Designing a minibinder against an acetyltransferase

An isoleucine on a surface loop, flanked by two glycines, stands out in the largely polar site considered here. The target is an acetyltransferase of the isoleucine patch superfamily, and the site spans a helix and neighboring loops. All structures here are modeled, so every effect on binding is a prediction rather than a measurement.

Target sequence: MRERMLAGELYLATDPELVELLERSQRILHTFNLSGPDATLERQSLIQELFGAIGIGSEVKPPFRCDYGFNIVAGERLFINYDCVILDCNRVRLGDRVLIGPKVQIYTATHPLNPTQRRDGWESALPVEIGSDVWIGGGAIICPGVTIGDGATIGAGSVVTRDVPPRVVAAGNPCRVIRHLVESDA

Starting minibinder, 87 residues: GMSIEELSRKVNKVFEKKYGPKAKKKRIPLQLVLNLMYEKGAEPNLESARKAFKELVEKGFSEVFGKDLEKAEKELLELFKEALKEE

Predicted starting complex, target first:
Amino acid sequence: MRERMLAGELYLATDPELVELLERSQRILHTFNLSGPDATLERQSLIQELFGAIGIGSEVKPPFRCDYGFNIVAGERLFINYDCVILDCNRVRLGDRVLIGPKVQIYTATHPLNPTQRRDGWESALPVEIGSDVWIGGGAIICPGVTIGDGATIGAGSVVTRDVPPRVVAAGNPCRVIRHLVESDA
Amino acid sequence: GMSIEELSRKVNKVFEKKYGPKAKKKRIPLQLVLNLMYEKGAEPNLESARKAFKELVEKGFSEVFGKDLEKAEKELLELFKEALKEE
């Protein structure tokens, strides 16, 4: 089932290997989310264990939630503010210097539109890719299979259902490009 | 000059060559040292890495390095020595 999940194929999350991997990540998150305010080094150690990779200078503020954790691969100087959720049933790639506002939700997980398949427990997951120097405003939702280009800004509360080009400001539900950045913005 | 970010990339490349991409328990102490150097704006050199290691031990994080701190320090500093030889 793990191979099917990562391939974007229908899979059952009740598979024993997937259950064990989820239990592992949830134990790490429990400790992370109960840490005291001064436990900065402990939280760094826990995030290094939880994520597939995360570069130096990065910070994830508790509370934080994800599925497996190991499908999250991030570059240097990532900042994730409070109350974020990343459903990493497939790869979530974050570039360098990504700023994520509070209560941002990144979804790779989805369910079949067919209600019989949904009733039978079938799921699938599509990867999410977020480029370098991206700023995601608080409360935004990033849907499965979305790519956000380098240097883009996502307005607070946006619902991103389609790819966002590099170096734009995009906002709304559904999220749309509202401005292209010019060289003077650089 | 070399930045801490550049040193980090070089040291992690040396780490992966020596231990492989899946040696997470050995990678965590390296990342903590690198993060401390980054936060302090340390010079990207061996002395700063040694100081960061000792500071982590003084702050009570010796368990991430294992039972033999002298061996752990030596192994960690060898990664930095090799990384600093590259241009």

Binder helix 2 lies across the target's helix and the loop bearing that isoleucine, I56. Binder helix 1 reaches target I56 and E76, while helices 3 and 4 meet target L41. Each candidate is made from, and compared with, the best design so far, called the incumbent. All mutations are in the binder.

Candidate 1. Y38A removes a helix 2 ring that rests against target I56, G57 and R77. The mutation is predicted to weaken binding greatly and is dropped. Alanine only grazes I56, so the ring probably supplies coverage of these loops that a methyl group cannot.

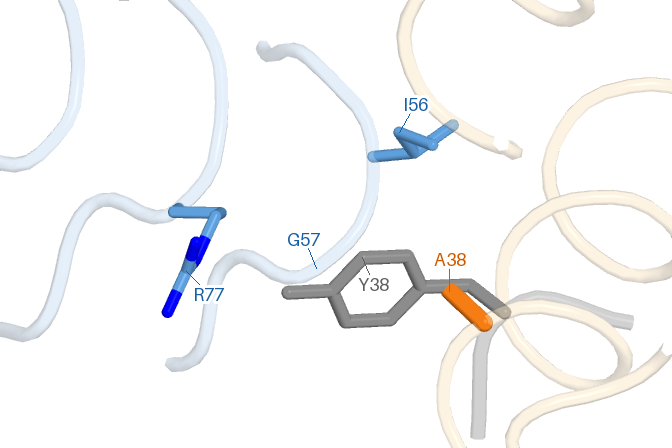
Y38A beside target I56, G57 and R77, with the old side chain gray, the new one orange and target residues blue. Here and below, any dashes link polar atoms that lie close in one sampled model; only those that persist from model to model count as bonds in the text.

Candidate 2. R9Y replaces a helix 1 arginine that forms a salt bridge with target E76, and E39K replaces a helix 2 glutamate that hydrogen-bonds to target Q44. Predicted binding is much weaker, and the incumbent stays. Y9 finds no lasting partner, K39 only brushes target T40, and binder E5 now sits near the like-charged E76. Lost polar pairings and added repulsion may both contribute, but the two mutations cannot be judged separately.

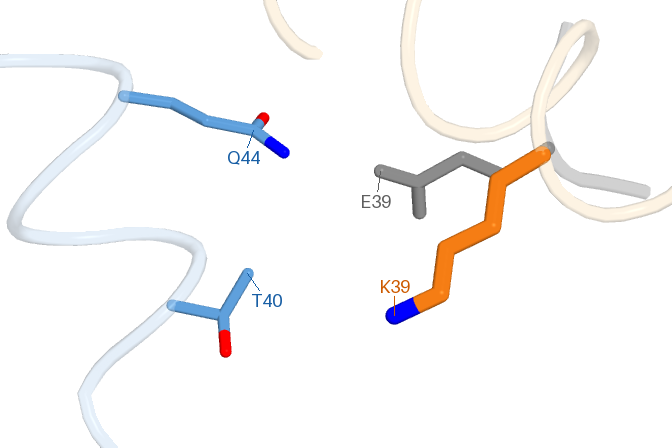
E39K with target T40 and Q44.

Candidate 3. I28R changes a helix 2 residue lying against target S45, Q48 and E49, while F61G removes a helix 4 ring touching target L41. Together they are predicted to weaken binding, so neither is kept. R28 retains those neighbors and adds a salt bridge to E49, but G61 loses L41, and binder N35 no longer rests on target Q44. The new charge pair apparently fails to repay the lost packing, and glycine may also loosen its helix.

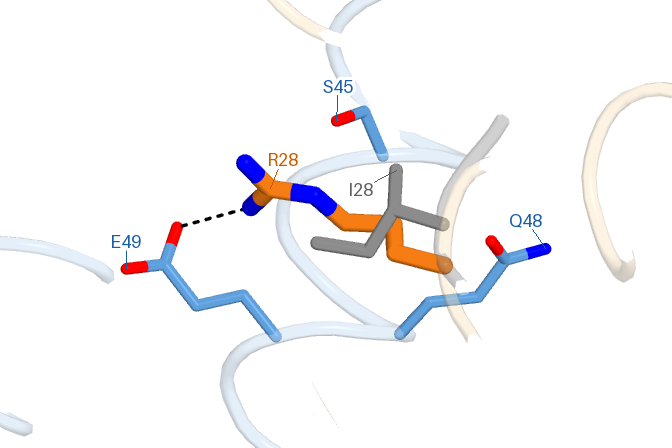
I28R with target S45, Q48 and E49.

Candidate 4. N35M alters a helix 2 asparagine that touches target Q44 and I56 and hydrogen-bonds to the G57 backbone; F61Y adds a hydroxyl to the ring beside target L41. The pair is predicted to weaken binding sharply and is discarded. The complex cannot be modeled with confidence, leaving the new contacts unknown. Methionine's inability to donate the amide's hydrogen bond is one possible cause, though the tyrosine could also matter.

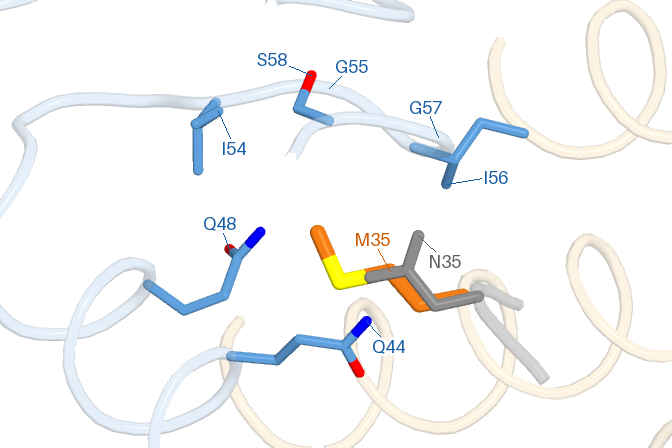
N35M with target Q44, Q48 and the loop from I54 to S58.

Candidate 5. E5F replaces a helix 1 glutamate lying against target E76. This is predicted to strengthen binding, and the candidate becomes the incumbent. F5 spreads over target I56, E76 and R77, while binder Y38 gives up its contact with I56. The ring likely helps by covering the isoleucine and the nonpolar stems of the charged residues, while removing an acid from beside another acid.

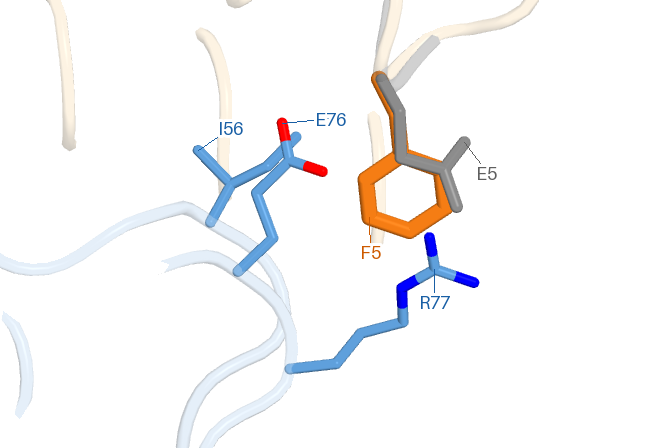
E5F with target I56, E76 and R77.

Candidate 6. Q31N shortens a helix 2 amide that touches target Q48 and hydrogen-bonds to the I54 backbone. Predicted binding is about the same, so Q31 stays. N31 still touches Q48 and hydrogen-bonds to it instead of I54, plausibly an even trade.

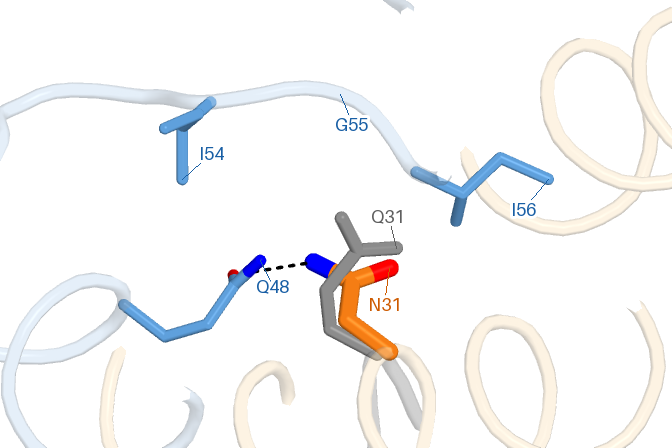
Q31N with target Q48, I54, G55 and I56.

Candidate 7. I28S and L56E put polar groups in place of a helix 2 isoleucine against target Q48 and E49 and a helix 3 leucine against target L41. A large weakening of binding is predicted, and both are dropped. S28 hydrogen-bonds to target S45, but binder E56 scarcely reaches L41, and binder L32 loses contact with S45. Reduced nonpolar packing is the likely cost, although each mutation's share is unknown.

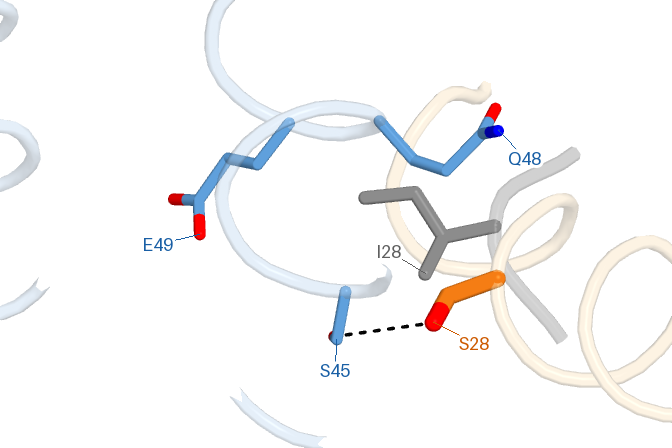
I28S with target S45, Q48 and E49.

Candidate 8. I28V trims the same isoleucine beside target Q48 and E49, and F80I changes a helix 5 residue with no stable target contact. The combination is predicted to strengthen binding, and both mutations pass into the incumbent. V28 touches only Q48, and I80 stays off the interface. Elsewhere, binder K59 gains contact with target L41, while binder E39 loses its hydrogen bond to target Q44. The helices may settle differently against the target, but neither mutation can be credited alone.

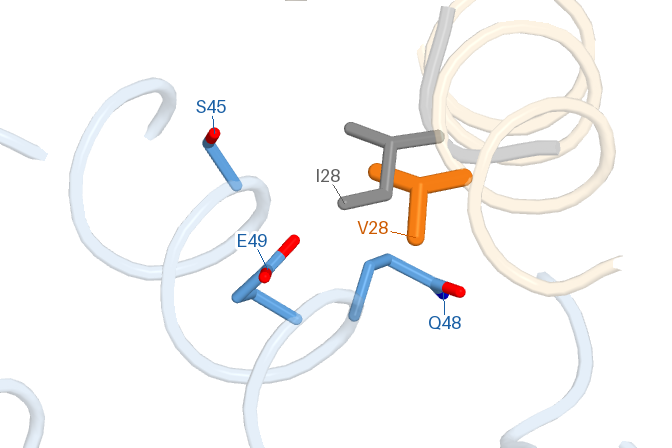
I28V with target S45, Q48 and E49.

Candidate 9. E58A removes a charge from helix 3 at a position without a steady target partner. Binding is predicted to stay much the same, and the incumbent stands. Alanine also makes no lasting contact, which probably explains the indifference.

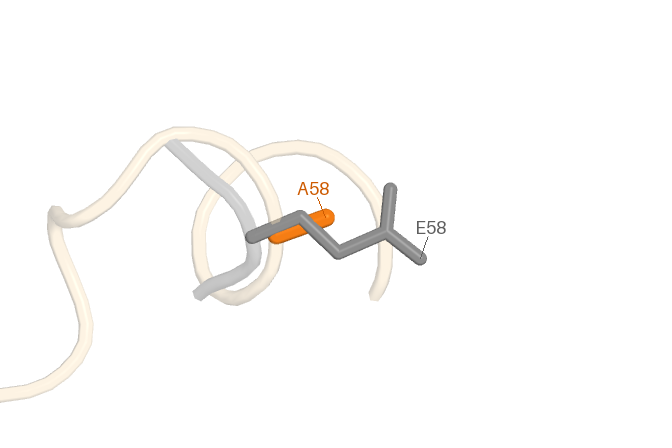
E58A, with no target residue near enough to draw.

Candidate 10. E63K reverses a helix 4 charge that lies off the interface. The prediction is essentially unchanged binding, so E63 remains. The lysine finds no partner either, and is presumably too distant to benefit from the site's glutamates.

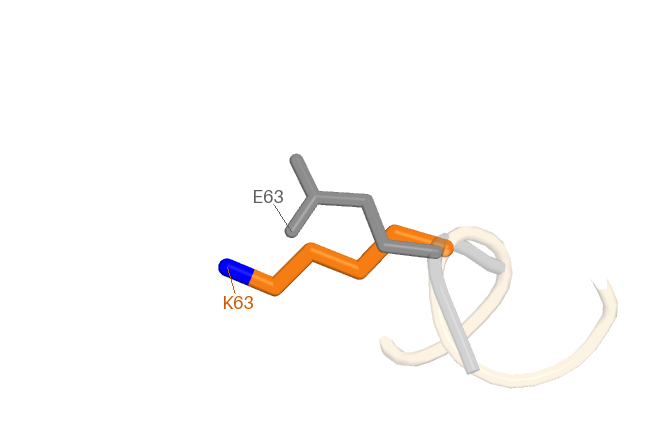
E63K, with no target residue in close range.

Candidate 11. K18R exchanges basic residues on helix 1, where the lysine does not engage the target. Predicted binding holds level, and the mutation is not kept. Arginine preserves the charge and adds no contact, so the target likely sees little difference.

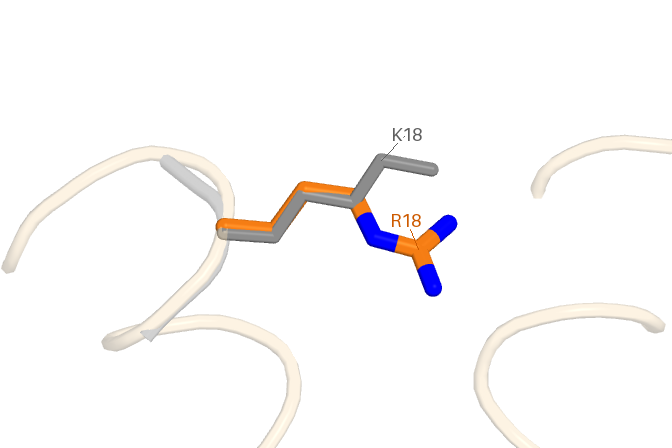
K18R, with the target too distant to show.

Candidate 12. E86Q neutralizes a loop residue near the binder's C-terminus that has no regular target contact. No appreciable change in binding is predicted, and the incumbent stays. Glutamine is equally unengaged, suggesting that this charge matters little to the interface.

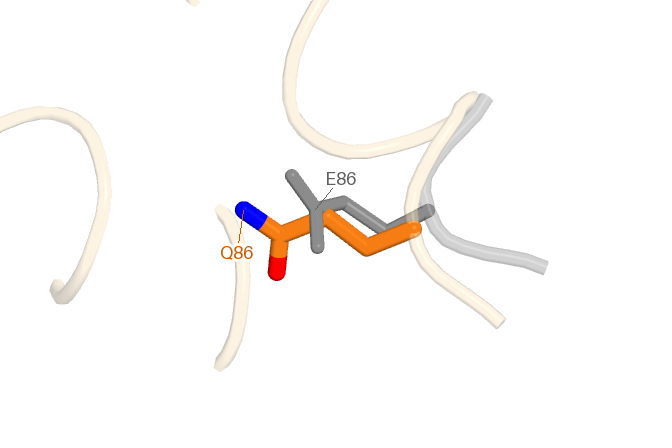
E86Q, without nearby target residues.

Candidate 13. P29A replaces a helix 2 proline that makes no steady contact with the target. Binding is predicted to strengthen, making this the incumbent. A29 also stays clear of the target, but binder K24 trades a hydrogen bond to the backbone of target E49 for bonds to those of Q48 and G52, and no longer sits near the positive target R24. Proline lacks a backbone NH and constrains helix geometry, so alanine may let helix 2 present K24 more favorably.

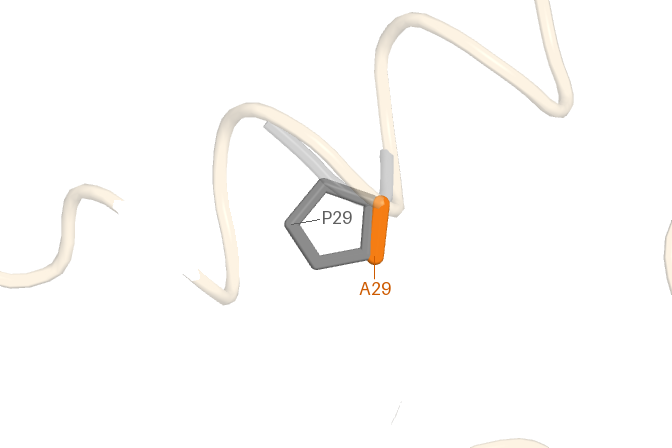
P29A, with no target residue close enough to appear.

Candidate 14. I4W enlarges a helix 1 residue that rests on target I56 in the incumbent. It is predicted to weaken binding substantially, and I4 is retained. Tryptophan only skims I56. Binder Y38 regains contact with I56 and binder R9 moves clear of the like-charged target R77, but binder Q31 loses its hydrogen bond to the target I54 backbone. The bulky indole probably fits poorly and disturbs the arrangement around the loop.

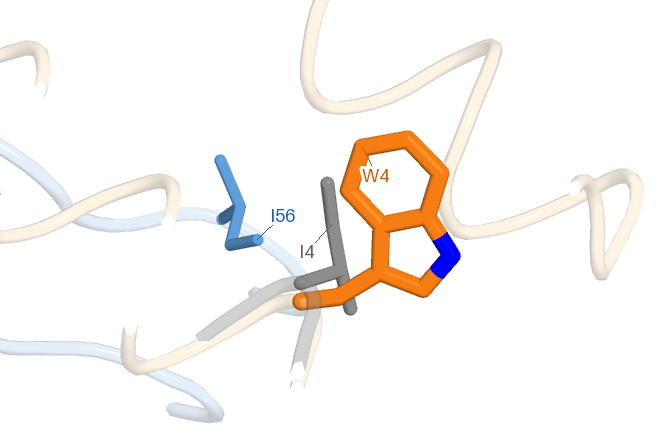
I4W with target I56.

Candidate 15. S62A removes a hydroxyl from a helix 4 residue lacking a target partner. Predicted binding is little altered, so S62 stays. Alanine makes no contact either, and its general preference for helices brings no evident benefit here.

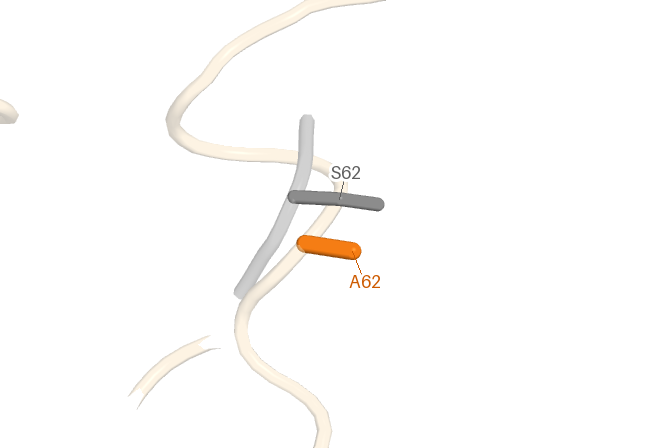
S62A, with no neighboring target residue to display.

Candidate 16. D68N turns an acid into an amide in a binder loop outside the interface. This leaves predicted binding about where it was and is not carried forward. Asparagine likewise has no target partner, and its similar shape probably preserves the loop.

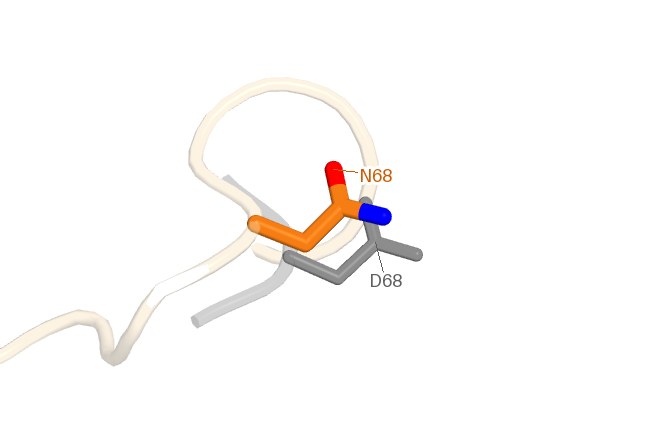
D68N, with the target out of drawing range.

The best design overall is candidate 13, which carries E5F, I28V, P29A and F80I. It is predicted to bind far more strongly than the starting design, and its interface is modeled with confidence.

Final sequence: GMSIFELSRKVNKVFEKKYGPKAKKKRVALQLVLNLMYEKGAEPNLESARKAFKELVEKGFSEVFGKDLEKAEKELLELIKEALKEE

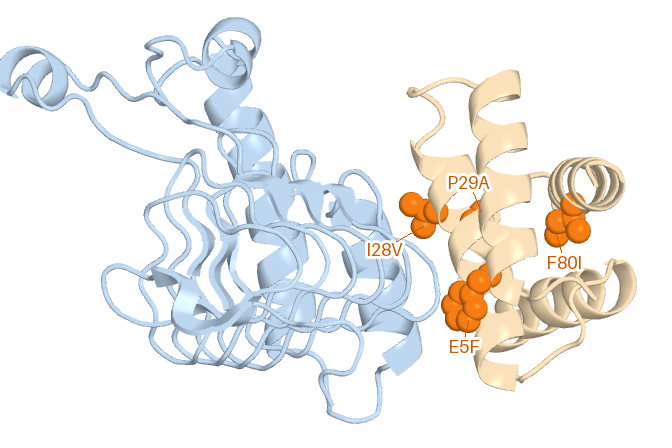
The final complex, with the target pale blue, the binder pale orange and side chains that differ from the start as orange spheres.

Around target I56, the predictions favor closely fitted, mostly nonpolar cover from binder I4, F5 and S8, with the Y38 ring on neighboring target G57. Single mutations support phenylalanine over glutamate at position 5 and argue against tryptophan at 4 or alanine at 38. Along the target helix, they favor a compact aliphatic residue at binder position 28 and retain L32, with binder L56, K59 and F61 around target L41. The evidence for positions 28, 56 and 61 comes only from paired mutations, and that for 8, 32 and 59 from modeled contacts alone.

The favored polar contacts use hydrogen-bond donors at binder K24, Q31 and N35 to reach the target backbone, with alanine preferred to proline at nearby position 29 and asparagine tolerated at 31. Binder R9 pairs with target E76, and binder N35 and E39 both hydrogen-bond to target Q44 in the final model. The charge changes tried away from the interface offer little. Overall, the predictions favor keeping these polar partners while avoiding excess bulk beside target I56 or loss of nonpolar cover over target L41.